Engineer: The target is a JAB1/MPN/MOV34 metalloenzyme domain-containing protein from Sphingomonadales, and the binder is a nanobody.

Target sequence: MWVMEIEVTSAVLKRLRSEAERAAPEECCGILLGGGNSIADALPAANVAQDPRRHFEVDPQTLVDAHRAARAGGPEVAGYYHSHPMGPAFPSATDRAMASGDGRIWAIIGKDDVTFWRDGEEGFLRLSCRLRER

Starting nanobody: QVQLQESGGGLVQPGGSLRLSCAASGLTASENFMSWYRQAPGKERELVATTDFSTGSTQYADSVKGRFTISRDNAKNTVSLQMNSLKPEDTAVYYCNLNALERFLFRQYWGQGTQVTVSS

Where do they meet?

Analyst: The site includes a helical stretch of the target from Pro60 to Ala72, along with Tyr80, Met98, Arg104 and Trp106. Numbering is sequential along each chain, without an antibody scheme. All structures and binding effects here are inferred by computation rather than measured.

Engineer: Does D52Y, in the binder's CDR2, make the association less stable?

Analyst: Yes, it is predicted to be far less stable. Asp52 forms a salt bridge with target Arg68, which neutral, bulky tyrosine cannot replace. That loss is a plausible cause, but this design cannot be placed reliably on the target.

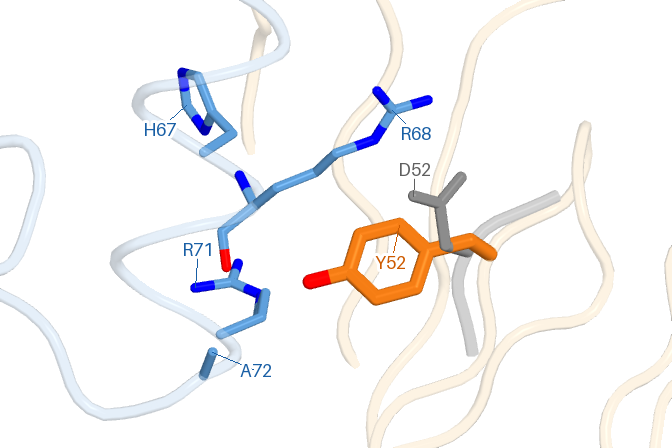
D52Y is overlaid on the earlier design's pose, with the old side chain gray, the new one orange, and target His67, Arg68, Arg71 and Ala72 blue. Dashes in these pictures mark polar contacts in a single prediction; the discussion ignores those that don't recur across predictions.

Engineer: Does L105F, in CDR3, retain less affinity than the starting design?

Analyst: No, it holds more predicted affinity, and L105F carries forward. Leu105 rests against target Tyr80, Met98 and Trp106. Phenylalanine keeps those contacts and reaches target Phe56, suggesting that its ring fills this largely aromatic pocket better. Binder Arg107 also gains a hydrogen bond to the backbone of target Ser100.

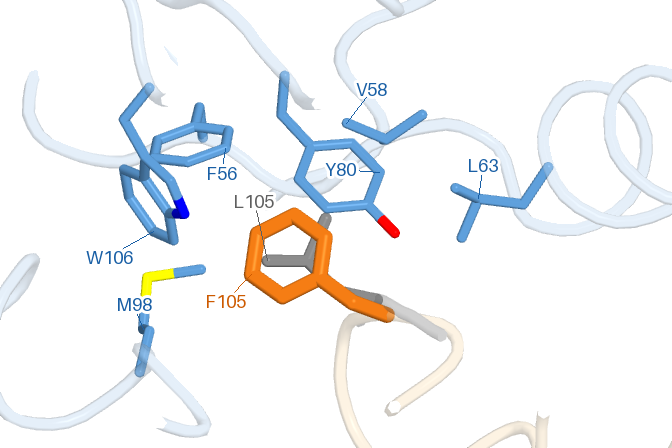
L105F is shown among target Phe56, Tyr80, Met98 and Trp106.

Engineer: Does adding Q108D, in CDR3, match, exceed or fall short of the best design so far?

Analyst: Its predicted binding far exceeds it, making L105F/Q108D the new base. Gln108 lies against target Asp102 and Arg104, with a backbone hydrogen bond to Asp102. Aspartate trades these for a salt bridge with Arg104, probably the main benefit.

Elsewhere, binder Asn99 shifts its hydrogen bonding from target Arg104 to His67 and Arg71, and binder Glu31 meets target Val64. Binder Tyr37 and Phe106 lose hydrogen bonds to target Arg71 and Tyr80, respectively.

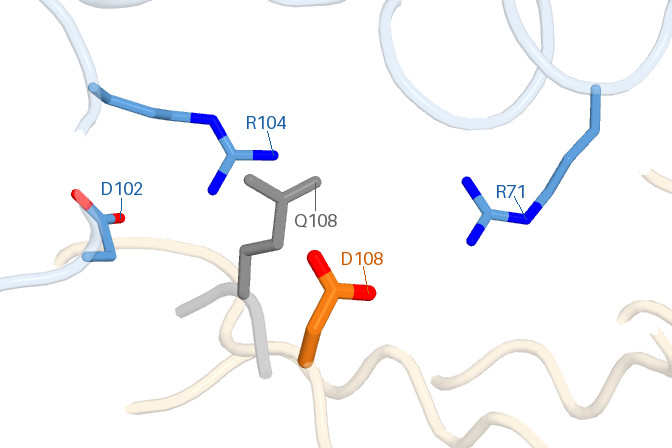
Q108D is shown with target Arg71, Asp102 and Arg104.

Engineer: How does F33L, in CDR1, fare against that base?

Analyst: It fares far worse in the predictions. Phe33 lies across target His67, Arg68 and Arg71, while leucine misses Arg71. Hydrogen bonds rearrange around that arginine, but apparently cannot make up for a flat ring, a natural partner for arginine's planar charged group.

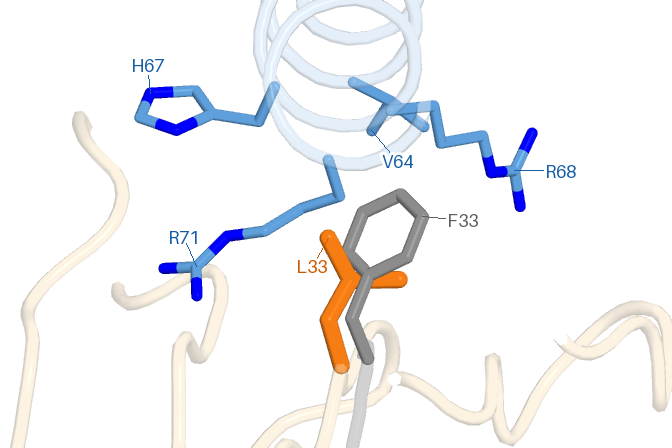
F33L is shown beside target Val64, His67, Arg68 and Arg71.

Engineer: Is D108N an upgrade?

Analyst: No, a predicted downgrade. Asparagine is about the size of aspartate but neutral, and the salt bridge with target Arg104 dwindles to a glancing contact. This points to charge as the useful feature of binder Asp108.

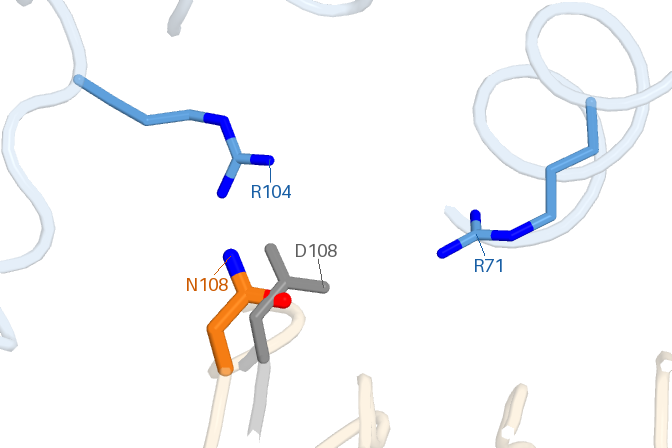
D108N is shown with target Arg71 and Arg104.

Engineer: Does F104D, in CDR3, destabilize the association?

Analyst: Yes, the modelled association is much less stable. Binder Phe104 sits against target Glu57 and Met98. Aspartate still touches Met98 but brings a negative charge close to Glu57, so repulsion probably compounds the loss of the ring.

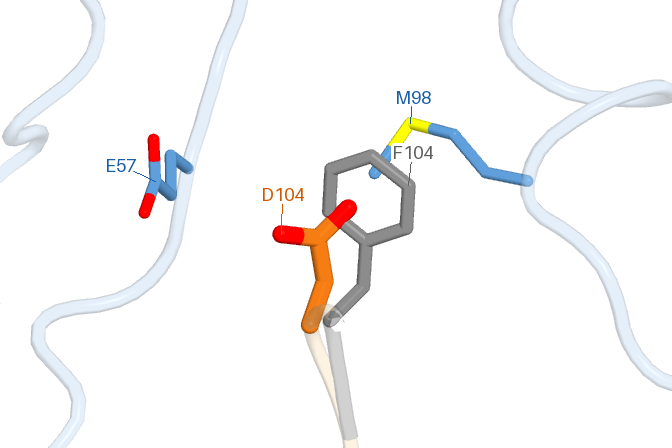
F104D is shown beside target Glu57 and Met98.

Engineer: Does F106K, also in CDR3, retain less affinity than the best design so far?

Analyst: Yes, it is expected to retain far less. Binder Phe106 nestles against Leu63, Val64 and His67 on the target helix. Burying a charge on that mostly nonpolar patch would be costly, though no dependable pose emerges to show where lysine goes.

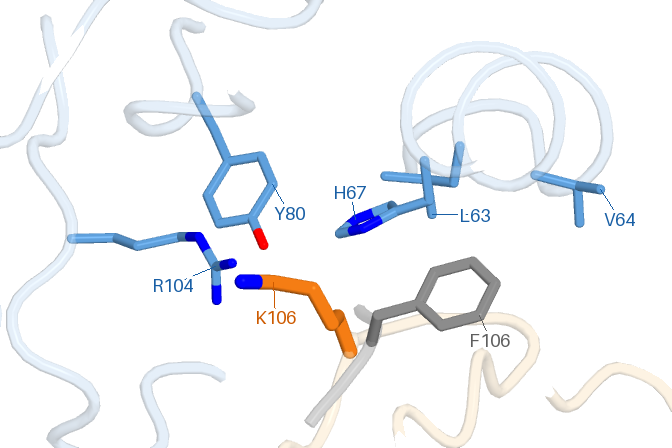
F106K is overlaid on the earlier design's pose near target Leu63, Val64 and His67.

Engineer: Does R103G, in the same loop, match, exceed or fall short of the best design so far?

Analyst: It falls short in computed binding. Arg103 only grazes target Glu57, and glycine makes no lasting contact, so the local change explains little. Binder Glu31 loses a salt bridge with target Arg68, and glycine may also loosen the loop.

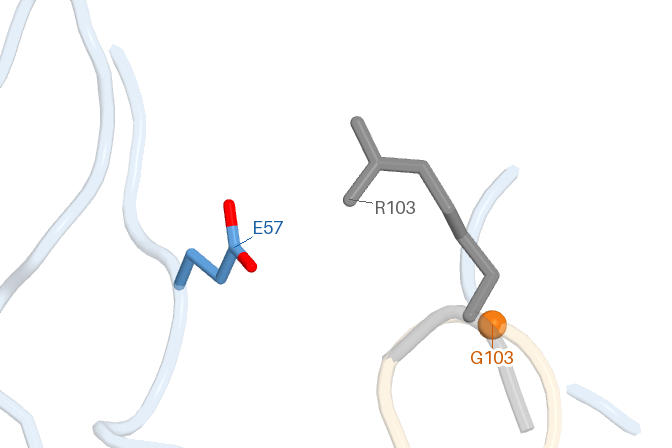
R103G is shown with target Glu57.

Engineer: How does the design with T50L, in CDR2, fare?

Analyst: It is predicted to fare much worse. Both side chains touch target Arg71, and binder Gln59 even gains a hydrogen bond to that residue's backbone. The contacts do not explain the drop.

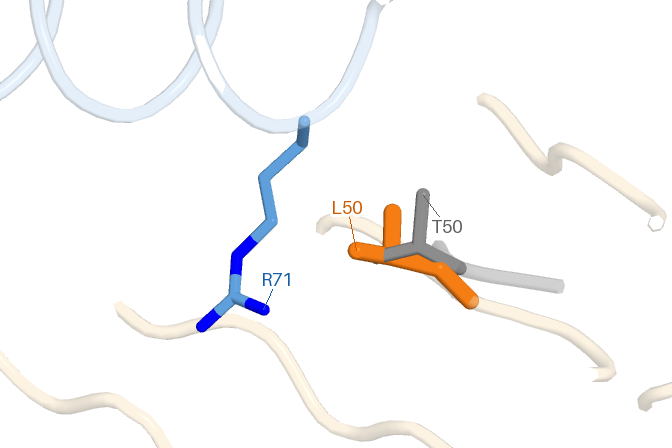
T50L is shown beside target Arg71.

Engineer: Is F105Y an upgrade?

Analyst: No, a large predicted downgrade. Tyrosine keeps the contacts with target Tyr80 and Met98 but loses Phe56 and Trp106. Its extra hydroxyl may be hard to accommodate in this hydrophobic pocket, displacing the ring.

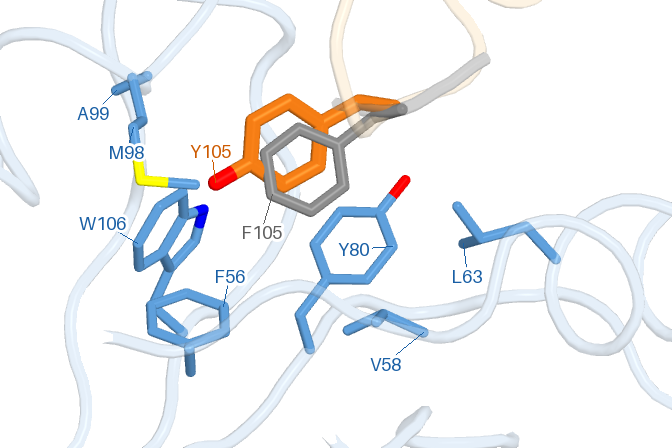
F105Y is shown among target Phe56, Tyr80, Met98 and Trp106.

Engineer: Does D108W make the association less stable?

Analyst: Yes, far less stable by prediction. Tryptophan cannot form aspartate's salt bridge with target Arg104. Its bulk may explain why it does worse than asparagine, but this design's placement is uncertain.

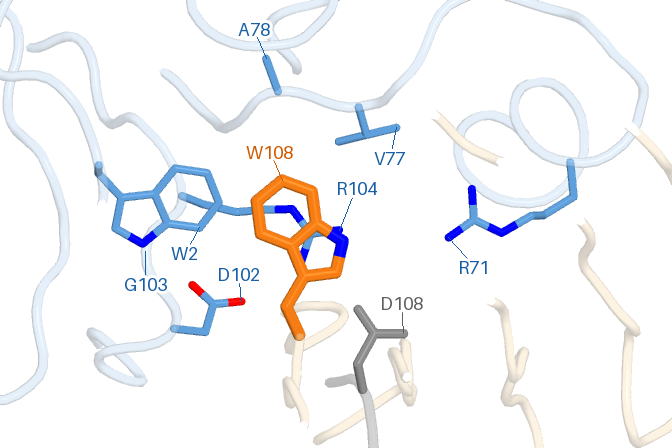
D108W is shown with target Arg71, Asp102 and Arg104.

Engineer: Does the reversal F105L retain less affinity, now that binder Asp108 is present?

Analyst: Yes, much less predicted affinity. Leucine touches target Leu63, Tyr80 and Trp106 but gives up Phe56 and Met98. Binder Arg107 gains contact with target Ser100, yet neither that nor Asp108 appears to compensate for the missing ring.

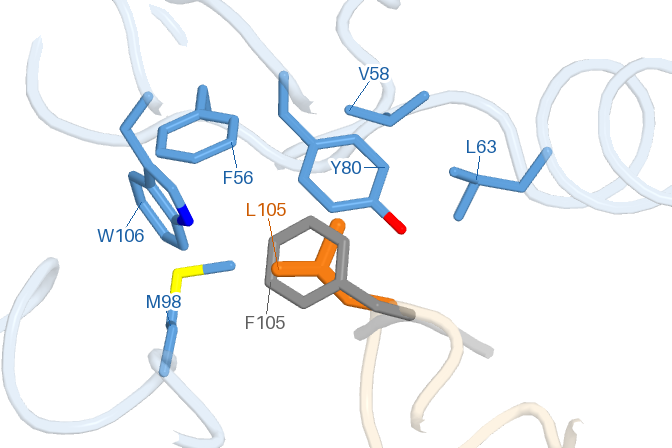
F105L is shown among target Phe56, Leu63, Tyr80, Met98 and Trp106.

Engineer: Does F105M match, exceed or fall short of the best design so far?

Analyst: Its modelled binding falls far short. Methionine keeps target Tyr80 and Trp106 but loses Phe56 and Met98, while other binder residues gain contacts with target Arg71 and Ser100. Of the side chains tried here, only phenylalanine reaches Phe56, suggesting that shape matters as well as hydrophobicity.

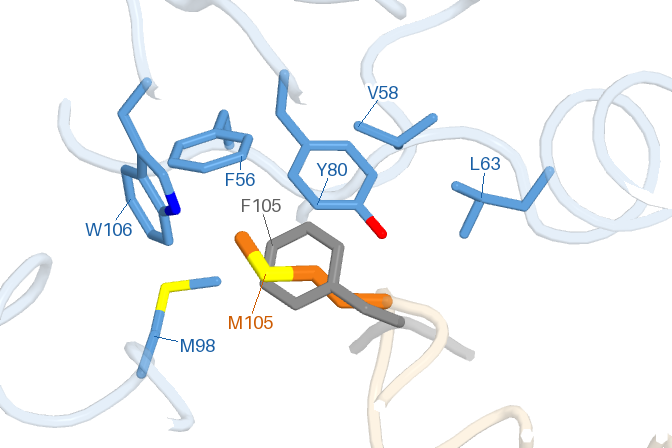
F105M is shown among target Phe56, Tyr80, Met98 and Trp106.

Engineer: How does F33Q fare?

Analyst: Far worse, according to the predictions. It removes the ring lying against target His67, Arg68 and Arg71, and its own contacts cannot be assigned with confidence. Since polar glutamine and nonpolar leucine both do poorly, the aromatic face probably matters.

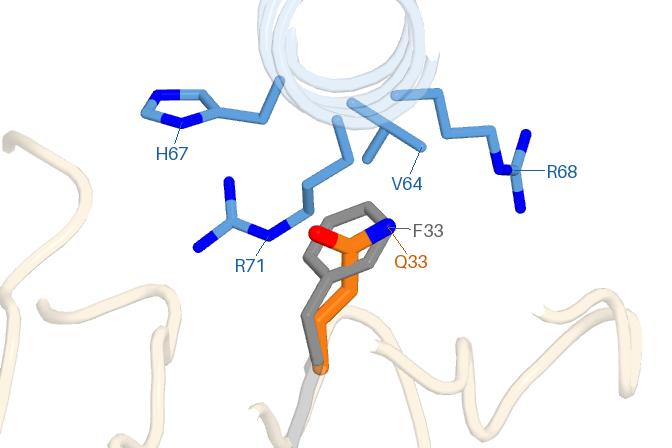
F33Q is overlaid on the earlier design's pose near target His67, Arg68 and Arg71.

Engineer: Is F106M an upgrade?

Analyst: Yes, a predicted upgrade, so the best design so far becomes L105F/F106M/Q108D. Methionine keeps phenylalanine's contacts with target Leu63, Val64 and His67. Binder Phe33, Asn99 and Leu101 gain packing against target Val64, His67 and Pro60, respectively. A flexible, uncharged side chain may let these neighbors settle closer to the helix.

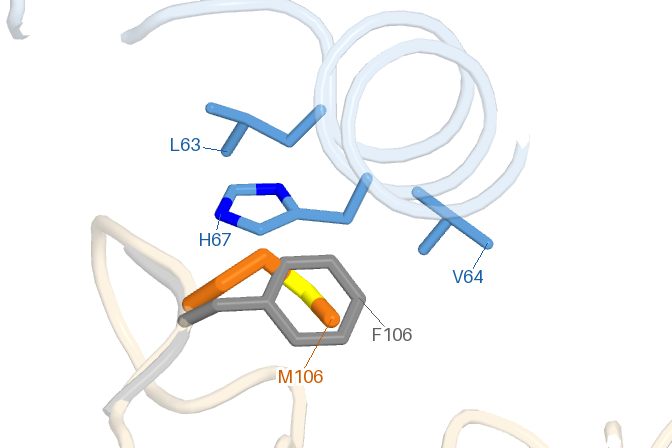
F106M is shown beside target Leu63, Val64 and His67.

Engineer: Does S54R, in CDR2, make that design's association less stable?

Analyst: No, predicted stability is about the same, and the substitution is not carried forward. Ser54 hydrogen-bonds to target Arg68, whereas arginine puts a like charge nearby. The contacts do not explain this tolerance, though a long side chain may be able to turn toward solvent.

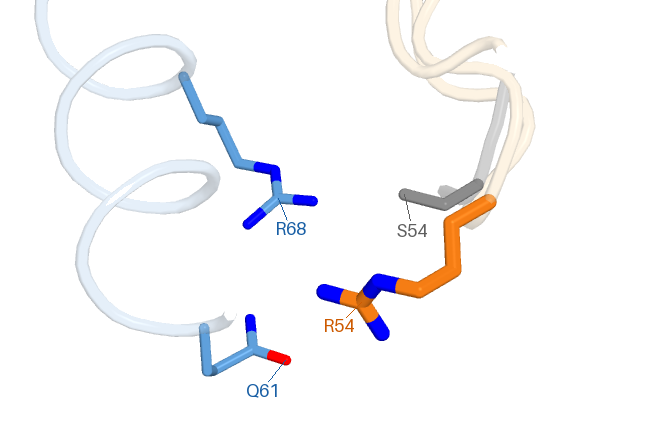
S54R is shown with target Gln61 and Arg68.

Engineer: Does F104L retain less affinity than the best design so far?

Analyst: Yes, it is computed to retain less. Leucine still meets target Glu57 and Met98, but binder Phe105 loses target Phe56, and binder Asn99 loses its packing against target His67. The ring of Phe104 may help hold CDR3 in position.

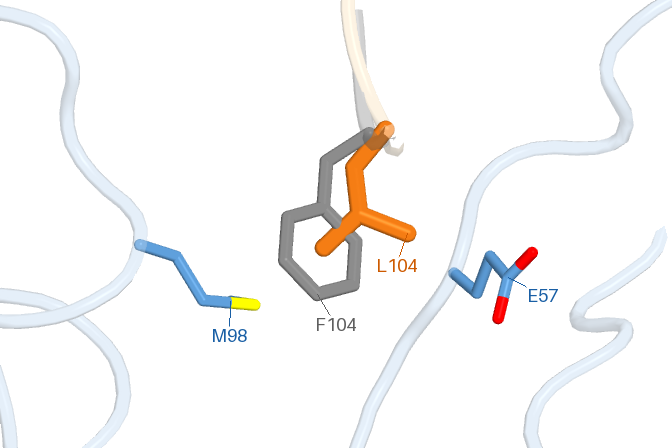
F104L is shown beside target Glu57 and Met98.

Engineer: Which design is best overall?

Analyst: L105F/F106M/Q108D, which is predicted to bind far better than the start and has a confidently modelled interface.

Final sequence: QVQLQESGGGLVQPGGSLRLSCAASGLTASENFMSWYRQAPGKERELVATTDFSTGSTQYADSVKGRFTISRDNAKNTVSLQMNSLKPEDTAVYYCNLNALERFFMRDYWGQGTQVTVSS

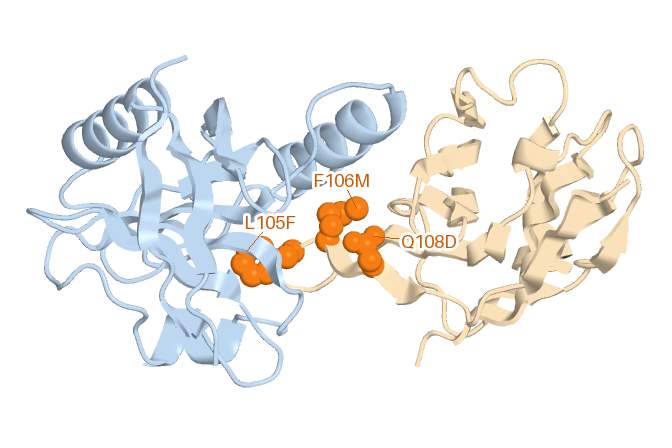
The final complex shows the target in pale blue and the binder in pale orange, with the L105F/F106M/Q108D side chains as orange spheres.

Engineer: What does this target want from a binder?

Analyst: The predictions favor a hydrophobic CDR3 segment, with acidic residues elsewhere facing the target's arginines. Binder Phe105 suits the pocket of target Phe56, Tyr80, Met98 and Trp106. Beside it, binder Phe104 covers target Glu57 and Met98, while flexible Met106 fits against target Leu63, Val64 and His67.

Binder position 108 favors aspartate, which in the final design forms salt bridges with target Arg71 and Arg104. Along the target helix, the predictions favor keeping the binder's aromatic Phe33, its small Thr50 against Arg71, and its Asp52 paired with Arg68.

They disfavor replacing either aspartate with a bulky aromatic, neutralizing Asp108, or putting aspartate at binder position 104, lysine at 106 or glycine at 103. Even conservative substitutions, such as leucine for Phe33 or Phe104 and tyrosine for Phe105, are expected to weaken binding.